Target, a DRTGG domain-containing protein from a Clostridiales bacterium: MRTVSEIIEAMNLNVLTEVYRPDAEVKKGYAGDMLSHVMAHLESSECWFTILNSINVIAVASLNECPLVILTEGVVLQDPVVEKAKDEEICVCNTDMDTYTACAVLNGIMETMEA

Starting antibody Fv, heavy chain (HC) and light chain (LC): VH: EVQLVESGGGLIQPGGSLRLSCAASGLTFSSSVFSWVRQAPGKGLEWVSVINKSGKGYYADSVKGRFTISRDNSKNTLYLQMNSLRAEDTAVYYCARHDDYGLSWGQGTLVTVSS VL: DIQMTQSPSSLSASVGDRVTITCQASQDDEDSVNWYQQKPGKAPKLLIYDTSSLQTGVPSRFSGSGSGTDFTFTISSLQPEDIATYYCQQLYKVELTFGQGTRLEIK

Here is the predicted structure of the unmutated complex.
Amino acid sequence: MRTVSEIIEAMNLNVLTEVYRPDAEVKKGYAGDMLSHVMAHLESSECWFTILNSINVIAVASLNECPLVILTEGVVLQDPVVEKAKDEEICVCNTDMDTYTACAVLNGIMETMEA
Amino acid sequence: EVQLVESGGGLIQPGGSLRLSCAASGLTFSSSVFSWVRQAPGKGLEWVSVINKSGKGYYADSVKGRFTISRDNSKNTLYLQMNSLRAEDTAVYYCARHDDYGLSWGQGTLVTVSS
Amino acid sequence: DIQMTQSPSSLSASVGDRVTITCQASQDDEDSVNWYQQKPGKAPKLLIYDTSSLQTGVPSRFSGSGSGTDFTFTISSLQPEDIATYYCQQLYKVELTFGQGTRLEIK
Repeated sequence: MRTVSEIIEAMNLNVLTEVYRPDAEVKKGYAGDMLSHVMAHLESSECWFTILNSINVIAVASLNECPLVILTEGVVLQDPVVEKAKDEEICVCNTDMDTYTACAVLNGIMETMEA
Repeated sequence: EVQLVESGGGLIQPGGSLRLSCAASGLTFSSSVFSWVRQAPGKGLEWVSVINKSGKGYYADSVKGRFTISRDNSKNTLYLQMNSLRAEDTAVYYCARHDDYGLSWGQGTLVTVSS
Repeated sequence: DIQMTQSPSSLSASVGDRVTITCQASQDDEDSVNWYQQKPGKAPKLLIYDTSSLQTGVPSRFSGSGSGTDFTFTISSLQPEDIATYYCQQLYKVELTFGQGTRLEIK
């Protein structure tokens, strides 16, 4: 398991908002783009991979206390969404990797750092 | 089987207070996000409040400052404390769990605010 | 805030008719739409999720479609047991936003 700051560094993520909880522990990733399903299944110990970039991403992350949102495929946030993420203290990063690749990279990081 | 059972509704005078309870079974309560949704007689559905996994509540503007959502994970129970009740708060109040694809609903409890 | 506007507000149709209800969001928030059926005296029941996906146990005469701000719910051949009020719903910010409802009656 890794902290938010370790994941950001190891995956070379771009921080779009701010790292509010650098020491929060992440046990695995969760990938999904259907908001109601993510709302029901995302755990507070999971980072969330999504291509969505609306204000509802911040809502789902806030309601589930998600420690790290990772936007895949180079998706960015518009300023109103960044402002809301700051208000709710939600760390959002992005990566140019697609969702499958990003999840695979995280899983590799989780396995090698347990040695 | 998931069951949500609301209680605590009744007749109250304007300005009064009432606490609703929602007993949940057949689910992992501590990992669930819950909402209260109300329906005035003959009217549509209106969202009231949502509570995140750690107990932080969010409220519709119409009830903000008067209603408090809370949870007791040890009792698998969701609460809605309603203060400074008004006639327009008269409604059936539903407890709802954010489930895989949408909401799972209780059967509701009636609150009547009348002189 | 977002508003969900359903059309029509009420509707009478005959058994076997095709029924169409529309739902318009006041802005595009990237969310799909859920459709709920509520029979008198009962809690709402989910029929359609993610705009077009049928919930388990829901008859295939029910369908949904749409994108952006414009969403449609259809009953291909109305049955007597379909008398109900129908609601569209989206998540916006932390809020569950419902349409005002469409009351469906049999002629």

The site on the target was largely helical, taking in the stretch from Met34 to Glu43, another from Ser54 to Glu65, and Glu88. The HC faced His37, His41, Leu63, Glu65 and Glu88, the LC faced Leu35, Ser54, Ile55 and Asn56, and both reached Met34 and Met39. Numbering is sequential along each chain; antibody residues are marked HC or LC, and unmarked residues belong to the target. Every structure and change in binding described here was computed, not measured.

The first variant carried LC Asp29→His in CDR-L1, where the aspartate's backbone hydrogen-bonded to Ser54 and Asn56. Introduced into the starting design, the edit produced a predicted gain in binding, and this variant became the current lead. The histidine kept only the bond to Ser54, while LC Leu91 gained packing against Asn56. Removing a charge from a very acidic loop may have helped, but the contacts give no clear explanation.

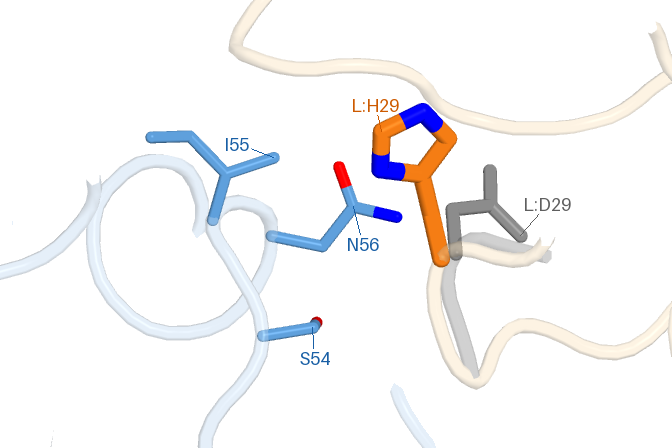
LC Asp29→His beside Ser54, Ile55 and Asn56, with the old side chain in gray, the new one in orange and target residues in blue. Dashes in these pictures mark polar contacts in a single prediction; the discussion ignores those that don't recur across predictions.

HC Asn52→Leu replaced a CDR-H2 residue that lay against Leu63 and Glu65 and hydrogen-bonded to the latter. The modelled complex was likely much looser than with the current lead. The antibody shifted to a different pose, with the leucine touching only Glu65. Leucine is close to asparagine in size but cannot donate a hydrogen bond to a carboxylate, which probably mattered.

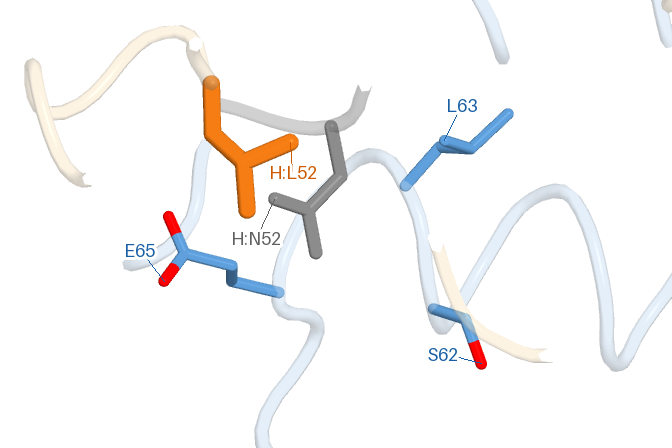
HC Asn52→Leu with Ser62, Leu63 and Glu65.

Next came HC Asp100→Val/LC Asp50→Ser. The CDR-H3 aspartate made a backbone-to-backbone hydrogen bond with His37 and both bonded to and packed against His41; the CDR-L2 aspartate rested on Met34. Applied together, the edits were predicted to be detrimental. The valine packed against His37, Ala40 and His41 and bonded to Ser36 through its backbone, but both original hydrogen bonds disappeared. The serine left Met34, and HC His98 left Met39. Either edit could have been responsible.

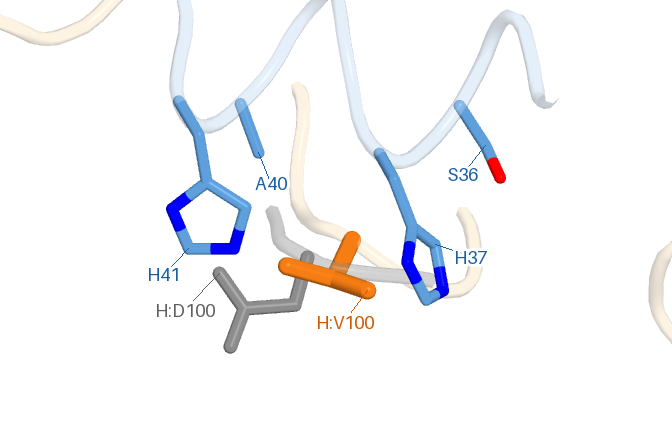
HC Asp100→Val with Ser36, His37, Ala40 and His41.

HC Gly102→Asp altered a CDR-H3 position with no lasting target contact. It produced a large loss in predicted binding. The aspartate did not engage the target either, yet HC Asp100 lost its packing on His41 and LC Tyr49 its packing on Met34. The loop may need glycine's small size or backbone freedom to position its neighbors.

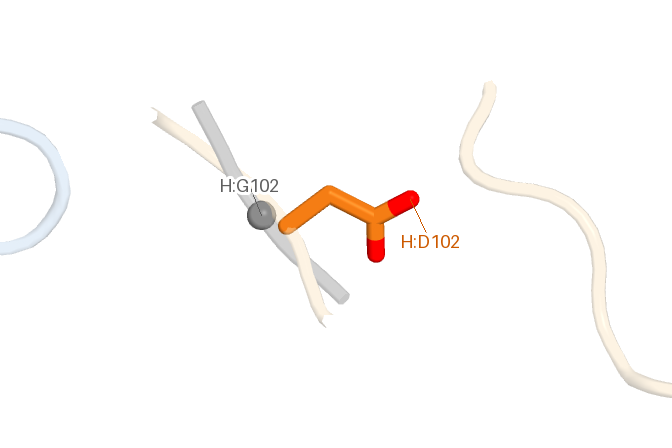
HC Gly102→Asp, with no target residue near enough to be drawn.

In HC Ser54→Glu/HC Asp99→Ser, the original serine hydrogen-bonded to Glu65, while the aspartate only grazed Ser36 and Ala40. The resulting complex was expected to be looser than with the current lead. The glutamate lay against Glu65 without bonding, and the new serine brushed Ala40. HC Val33 also lost contact with Leu63, and HC Tyr58 its bond to Glu88. Repulsion between adjacent carboxylates is a plausible cause, although neither edit was tried alone.

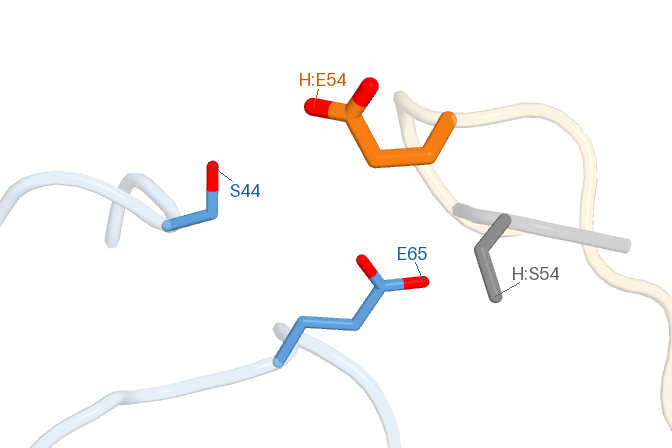
HC Ser54→Glu with Ser44 and Glu65.

HC Asp100→Glu/LC Asp50→Tyr revisited the residues contacting His37 and His41, and Met34, respectively. This pair was predicted to be neutral. The glutamate preserved the hydrogen bonds to both histidines and added a backbone bond to Ser36. The tyrosine packed on Met34 as LC Tyr49 lost that contact. Keeping a hydrogen-bonding partner for His41 and trading one methionine contact for another may explain the even result.

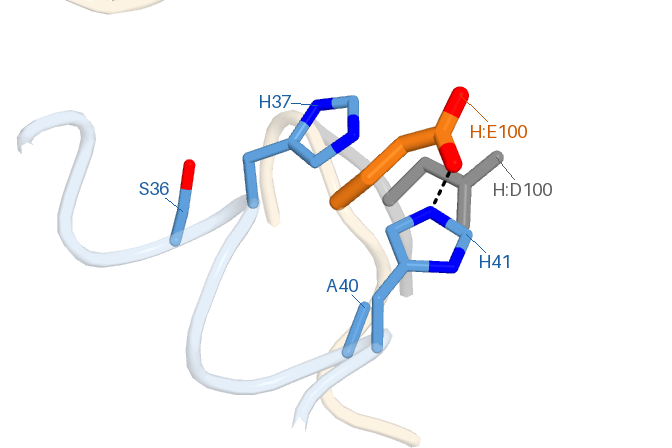
HC Asp100→Glu with Ser36, His37, Ala40 and His41.

LC Lys93→Gly removed a CDR-L3 side chain from a residue that packed on Ile55 and bonded to Asn56 through its backbone. The edit produced a gain in predicted binding and was carried into the current lead. The Ile55 contact went, the Asn56 bond stayed, and HC Asp100 gained a backbone bond to Ser36. The useful part of this residue appeared to be its backbone, which glycine may have let settle more comfortably.

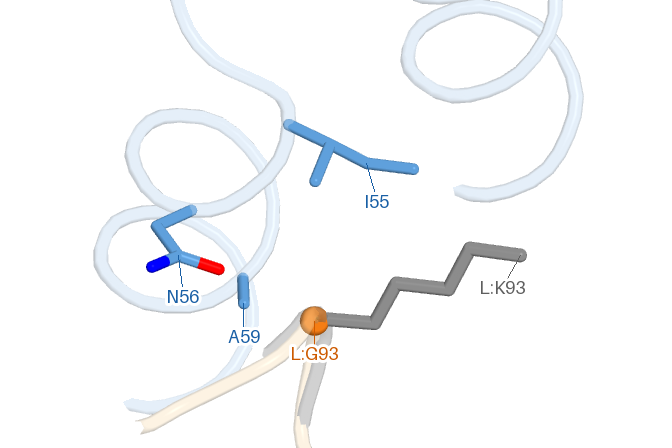
LC Lys93→Gly with Ile55, Asn56 and Ala59.

HC Lys56→Arg/LC Glu30→Lys changed a CDR-H2 lysine salt-bridged to Glu88 and a CDR-L1 glutamate then hydrogen-bonded to Asn56. The modelled complex was likely no tighter or looser than with the current lead. Arginine kept the salt bridge, and the new lysine packed on Ser54. LC His29 regained its backbone bond to Asn56, LC Asp31 packed on Leu35 and LC Leu91 on Met39. However, HC Asp100 lost its Ser36 bond and His41 packing, so the changes may have cancelled.

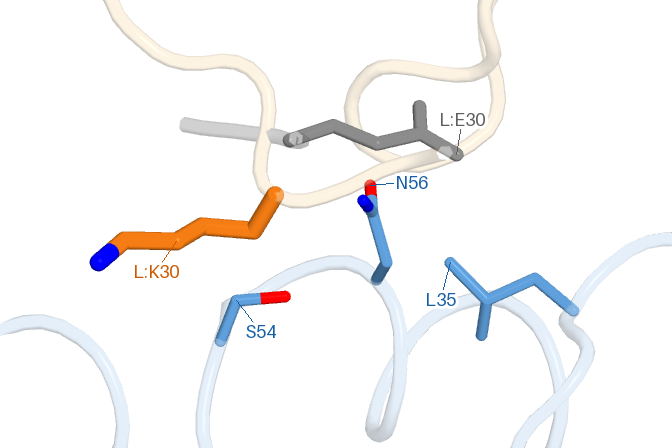
LC Glu30→Lys with Leu35, Ser54 and Asn56.

HC Asn52→His replaced the asparagine that, in the current lead, packed on Leu63 and hydrogen-bonded to Glu65 and the backbone of Ser62. The edit was predicted to be strongly detrimental. Histidine kept the Ser62 bond and Leu63 packing, and HC Tyr58 gained a bond to Ser62. But the bond to Glu65 was lost, as was the backbone bond between HC Lys53 and Leu63. Polarity alone was apparently insufficient without the amide's size and geometry.

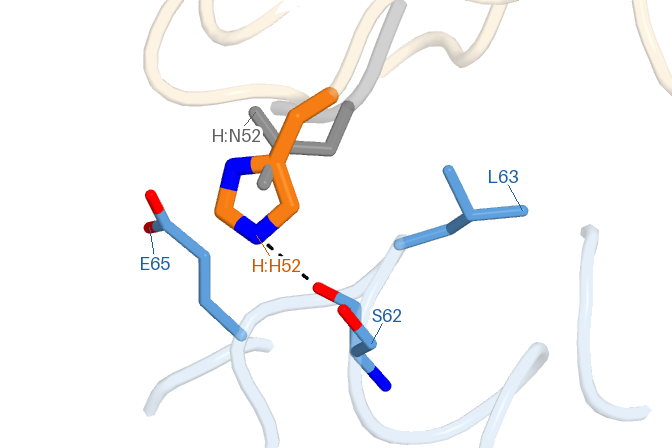
HC Asn52→His with Ser62, Leu63 and Glu65.

HC Asp100→Val/HC Tyr101→Glu changed adjacent CDR-H3 residues. The aspartate bonded to Ser36, His37 and His41; the tyrosine packed on Met34 and His37 and made a backbone bond to Ser36. The pair produced a loss in predicted binding. Valine touched both histidines without hydrogen-bonding, and glutamate made no stable contact. Both the polar network and the aromatic cover over Met34 were gone, and either loss could have contributed.

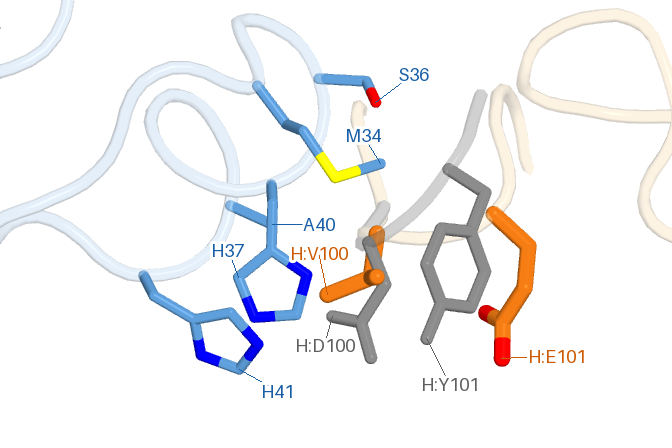
HC Asp100→Val/HC Tyr101→Glu with Met34, Ser36, His37, Ala40 and His41.

HC Lys56→Arg was then tried alone, at the salt bridge with Glu88. The complex was expected to be about as tight as with the current lead. Arginine formed the same bridge, suggesting that either positive side chain could serve.

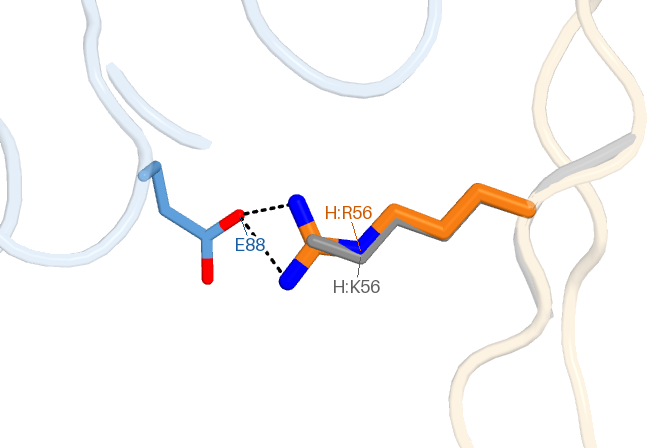
HC Lys56→Arg with Glu88.

HC Asn52→Ser/LC Tyr92→Pro combined an edit at the residue linking Ser62 and Glu65 with one at a CDR-L3 tyrosine resting on Ile55. Together they were predicted to be highly detrimental. Serine still touched Leu63 but made neither hydrogen bond, and proline only skimmed Ile55 and Asn56. The HC Asp100 bond to Ser36 and the LC Leu91 packing on Asn56 also vanished. Serine may have been too short, and proline may have distorted its loop; their effects could not be separated.

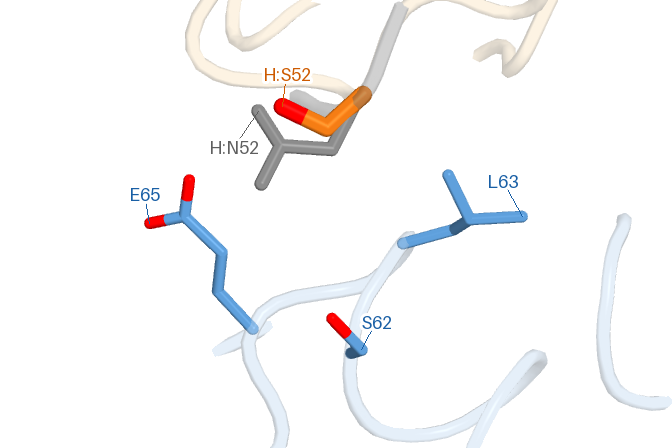
HC Asn52→Ser with Ser62, Leu63 and Glu65.

HC Asp100→Ser/LC Glu30→Lys replaced the aspartate bonded to Ser36, His37 and His41 and the glutamate bonded to Asn56. These edits produced a predicted gain in binding, and both entered the current lead. Serine kept all three hydrogen bonds, though not the packing on His41, suggesting that a negative charge was unnecessary there. The lysine packed on Ser54, LC His29 bonded to Asn56 through its backbone, and LC Asp31 packed on Leu35. Shedding two negative charges may have suited this acidic target. The lysine had brought no net gain alongside HC Arg56, but the serine was never tested alone, so the credit belongs to the pair.

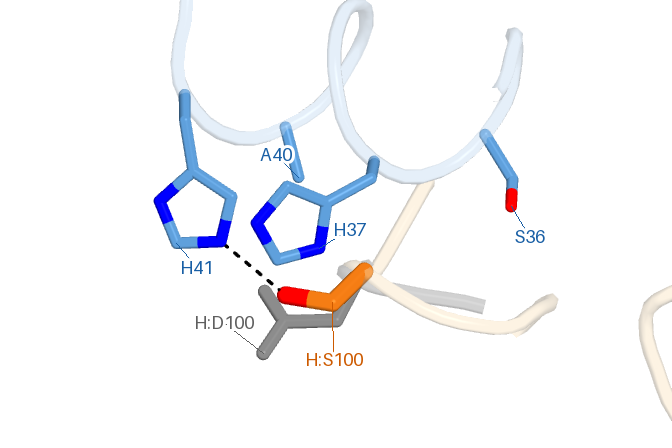
HC Asp100→Ser with Ser36, His37, Ala40 and His41.

LC Tyr92→Phe removed the hydroxyl from the ring lying on Ile55. The modelled complex was likely no different in strength from that of the current lead. Phenylalanine packed on Ile55 too, so the hydroxyl seemed dispensable.

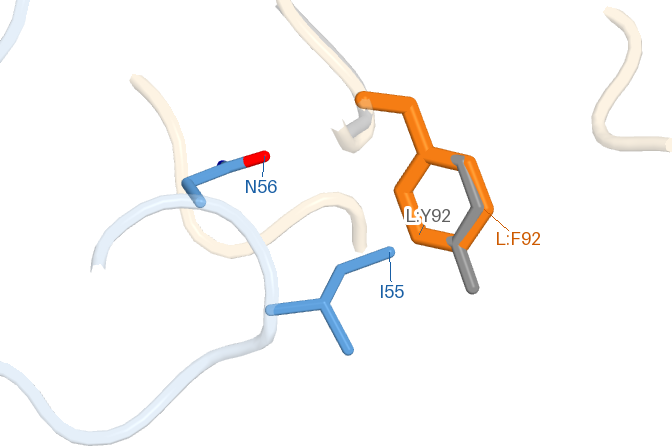
LC Tyr92→Phe with Ile55 and Asn56.

LC Asp31→Gly took away the CDR-L1 side chain that packed on Leu35. The edit was predicted to be detrimental. Glycine made no persistent contact, LC His29 lost its bond to Asn56, and LC Lys30 left Ser54. Farther away, HC Tyr58 lost packing on Glu88, while HC Ser100 gained a bond to His37. The aspartate probably helped hold CDR-L1 in shape.

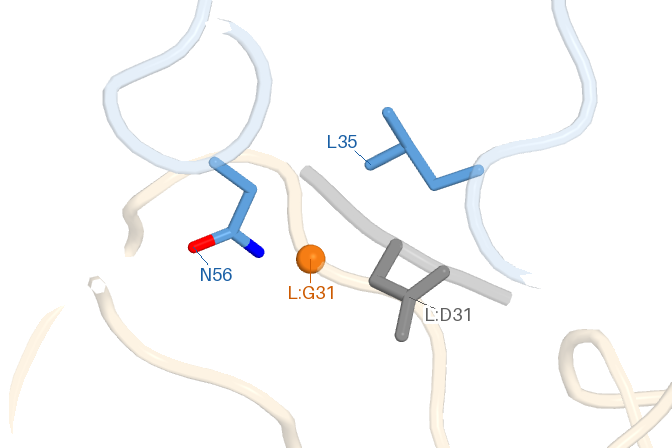
LC Asp31→Gly with Leu35 and Asn56.

HC Tyr101→Asn/LC Asp50→Glu changed two residues that both lay against Met34. The combination produced a loss in predicted binding. Glutamate stayed on Met34 and added a hydrogen bond to His37, but asparagine only brushed His37. LC Tyr49 also left Met34, and HC Ser100 lost its bond to His41. Stripping aromatic rings from the methionine is a plausible cause, though the edits were not separated.

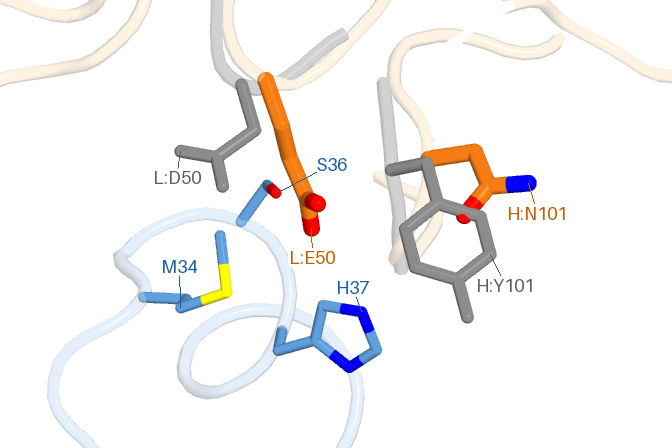
HC Tyr101→Asn/LC Asp50→Glu with Met34, Ser36 and His37.

LC Tyr92→Leu put an aliphatic side chain in place of the ring on Ile55. The complex was expected to be about as tight as with the current lead. Leucine maintained the packing, suggesting that nonpolar bulk was enough.

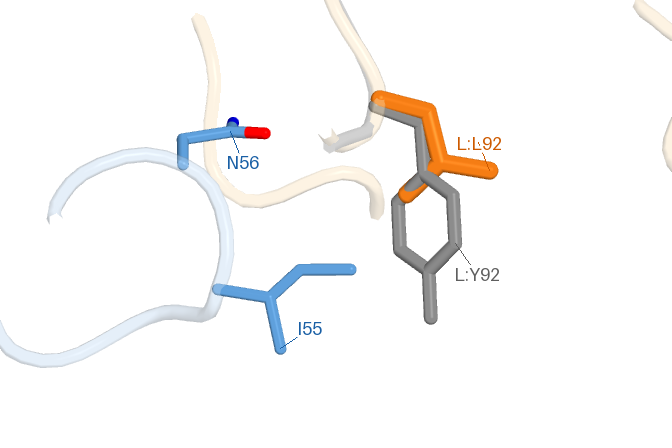
LC Tyr92→Leu with Ile55 and Asn56.

LC Asp31→Ile/LC Gly93→Ser replaced the aspartate on Leu35 and the glycine whose backbone bonded to Asn56. The pair was predicted to be strongly detrimental. Isoleucine packed on Asn56 instead of Leu35, while serine kept the backbone bond and added a hydrogen bond to Lys84. The contacts lost from LC His29, LC Lys30 and HC Tyr58 matched those lost with LC Asp31→Gly. That points to a disturbed CDR-L1, although the serine may have added to the damage.

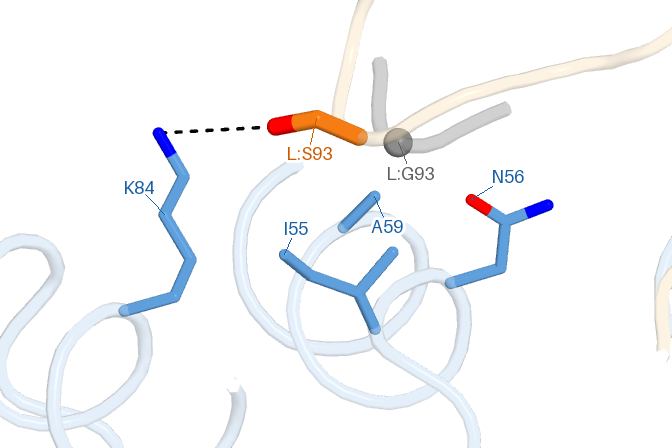
LC Gly93→Ser with Ile55, Asn56, Ala59 and Lys84.

The best design overall carried HC Asp100→Ser/LC Asp29→His/LC Glu30→Lys/LC Lys93→Gly. It was predicted to bind far better than the starting design, with a confidently modelled interface.

Its sequence: VH: EVQLVESGGGLIQPGGSLRLSCAASGLTFSSSVFSWVRQAPGKGLEWVSVINKSGKGYYADSVKGRFTISRDNSKNTLYLQMNSLRAEDTAVYYCARHDSYGLSWGQGTLVTVSS VL: DIQMTQSPSSLSASVGDRVTITCQASQDHKDSVNWYQQKPGKAPKLLIYDTSSLQTGVPSRFSGSGSGTDFTFTISSLQPEDIATYYCQQLYGVELTFGQGTRLEIK

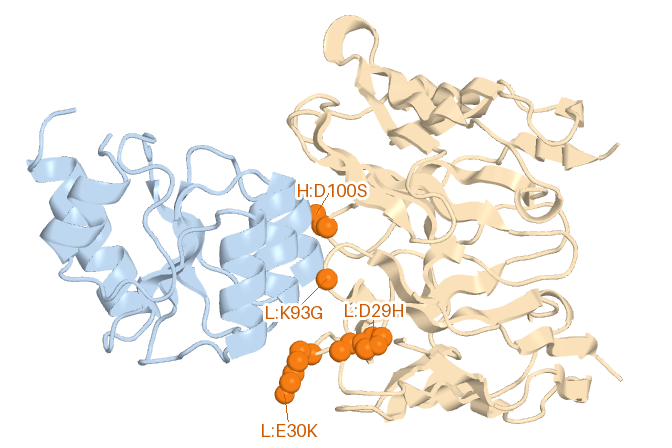
The whole final complex, with the target in pale blue, the antibody in pale orange and the side chains that differ from the start as orange spheres.

For this target, the predictions favor precise hydrogen bonding from CDR-H2: asparagine at HC 52 for Ser62 and Glu65, serine at HC 54 for Glu65, and lysine or arginine at HC 56 for Glu88. Beside these, HC Val33, HC Val50, HC Tyr58 and LC Val94 covered Leu63, though they were never varied. In CDR-H3, the predictions favor a side chain at HC 100 that can hydrogen-bond to His41, tyrosine at HC 101 over Met34, and glycine at HC 102. On the other chain, they favor histidine at LC 29, aspartate at LC 31, an aromatic residue or leucine at LC 92 against Ile55, and glycine at LC 93 with its backbone bonded to Asn56. Lysine at LC 30 was favored in combination with HC Ser100.

The predictions argue against replacing HC Asn52, HC Gly102 or LC Asp31. With less certainty, because those edits came in pairs, they also disfavor an acid facing Glu65, valine at HC 100, a nonaromatic polar residue at HC 101, and proline at LC 92.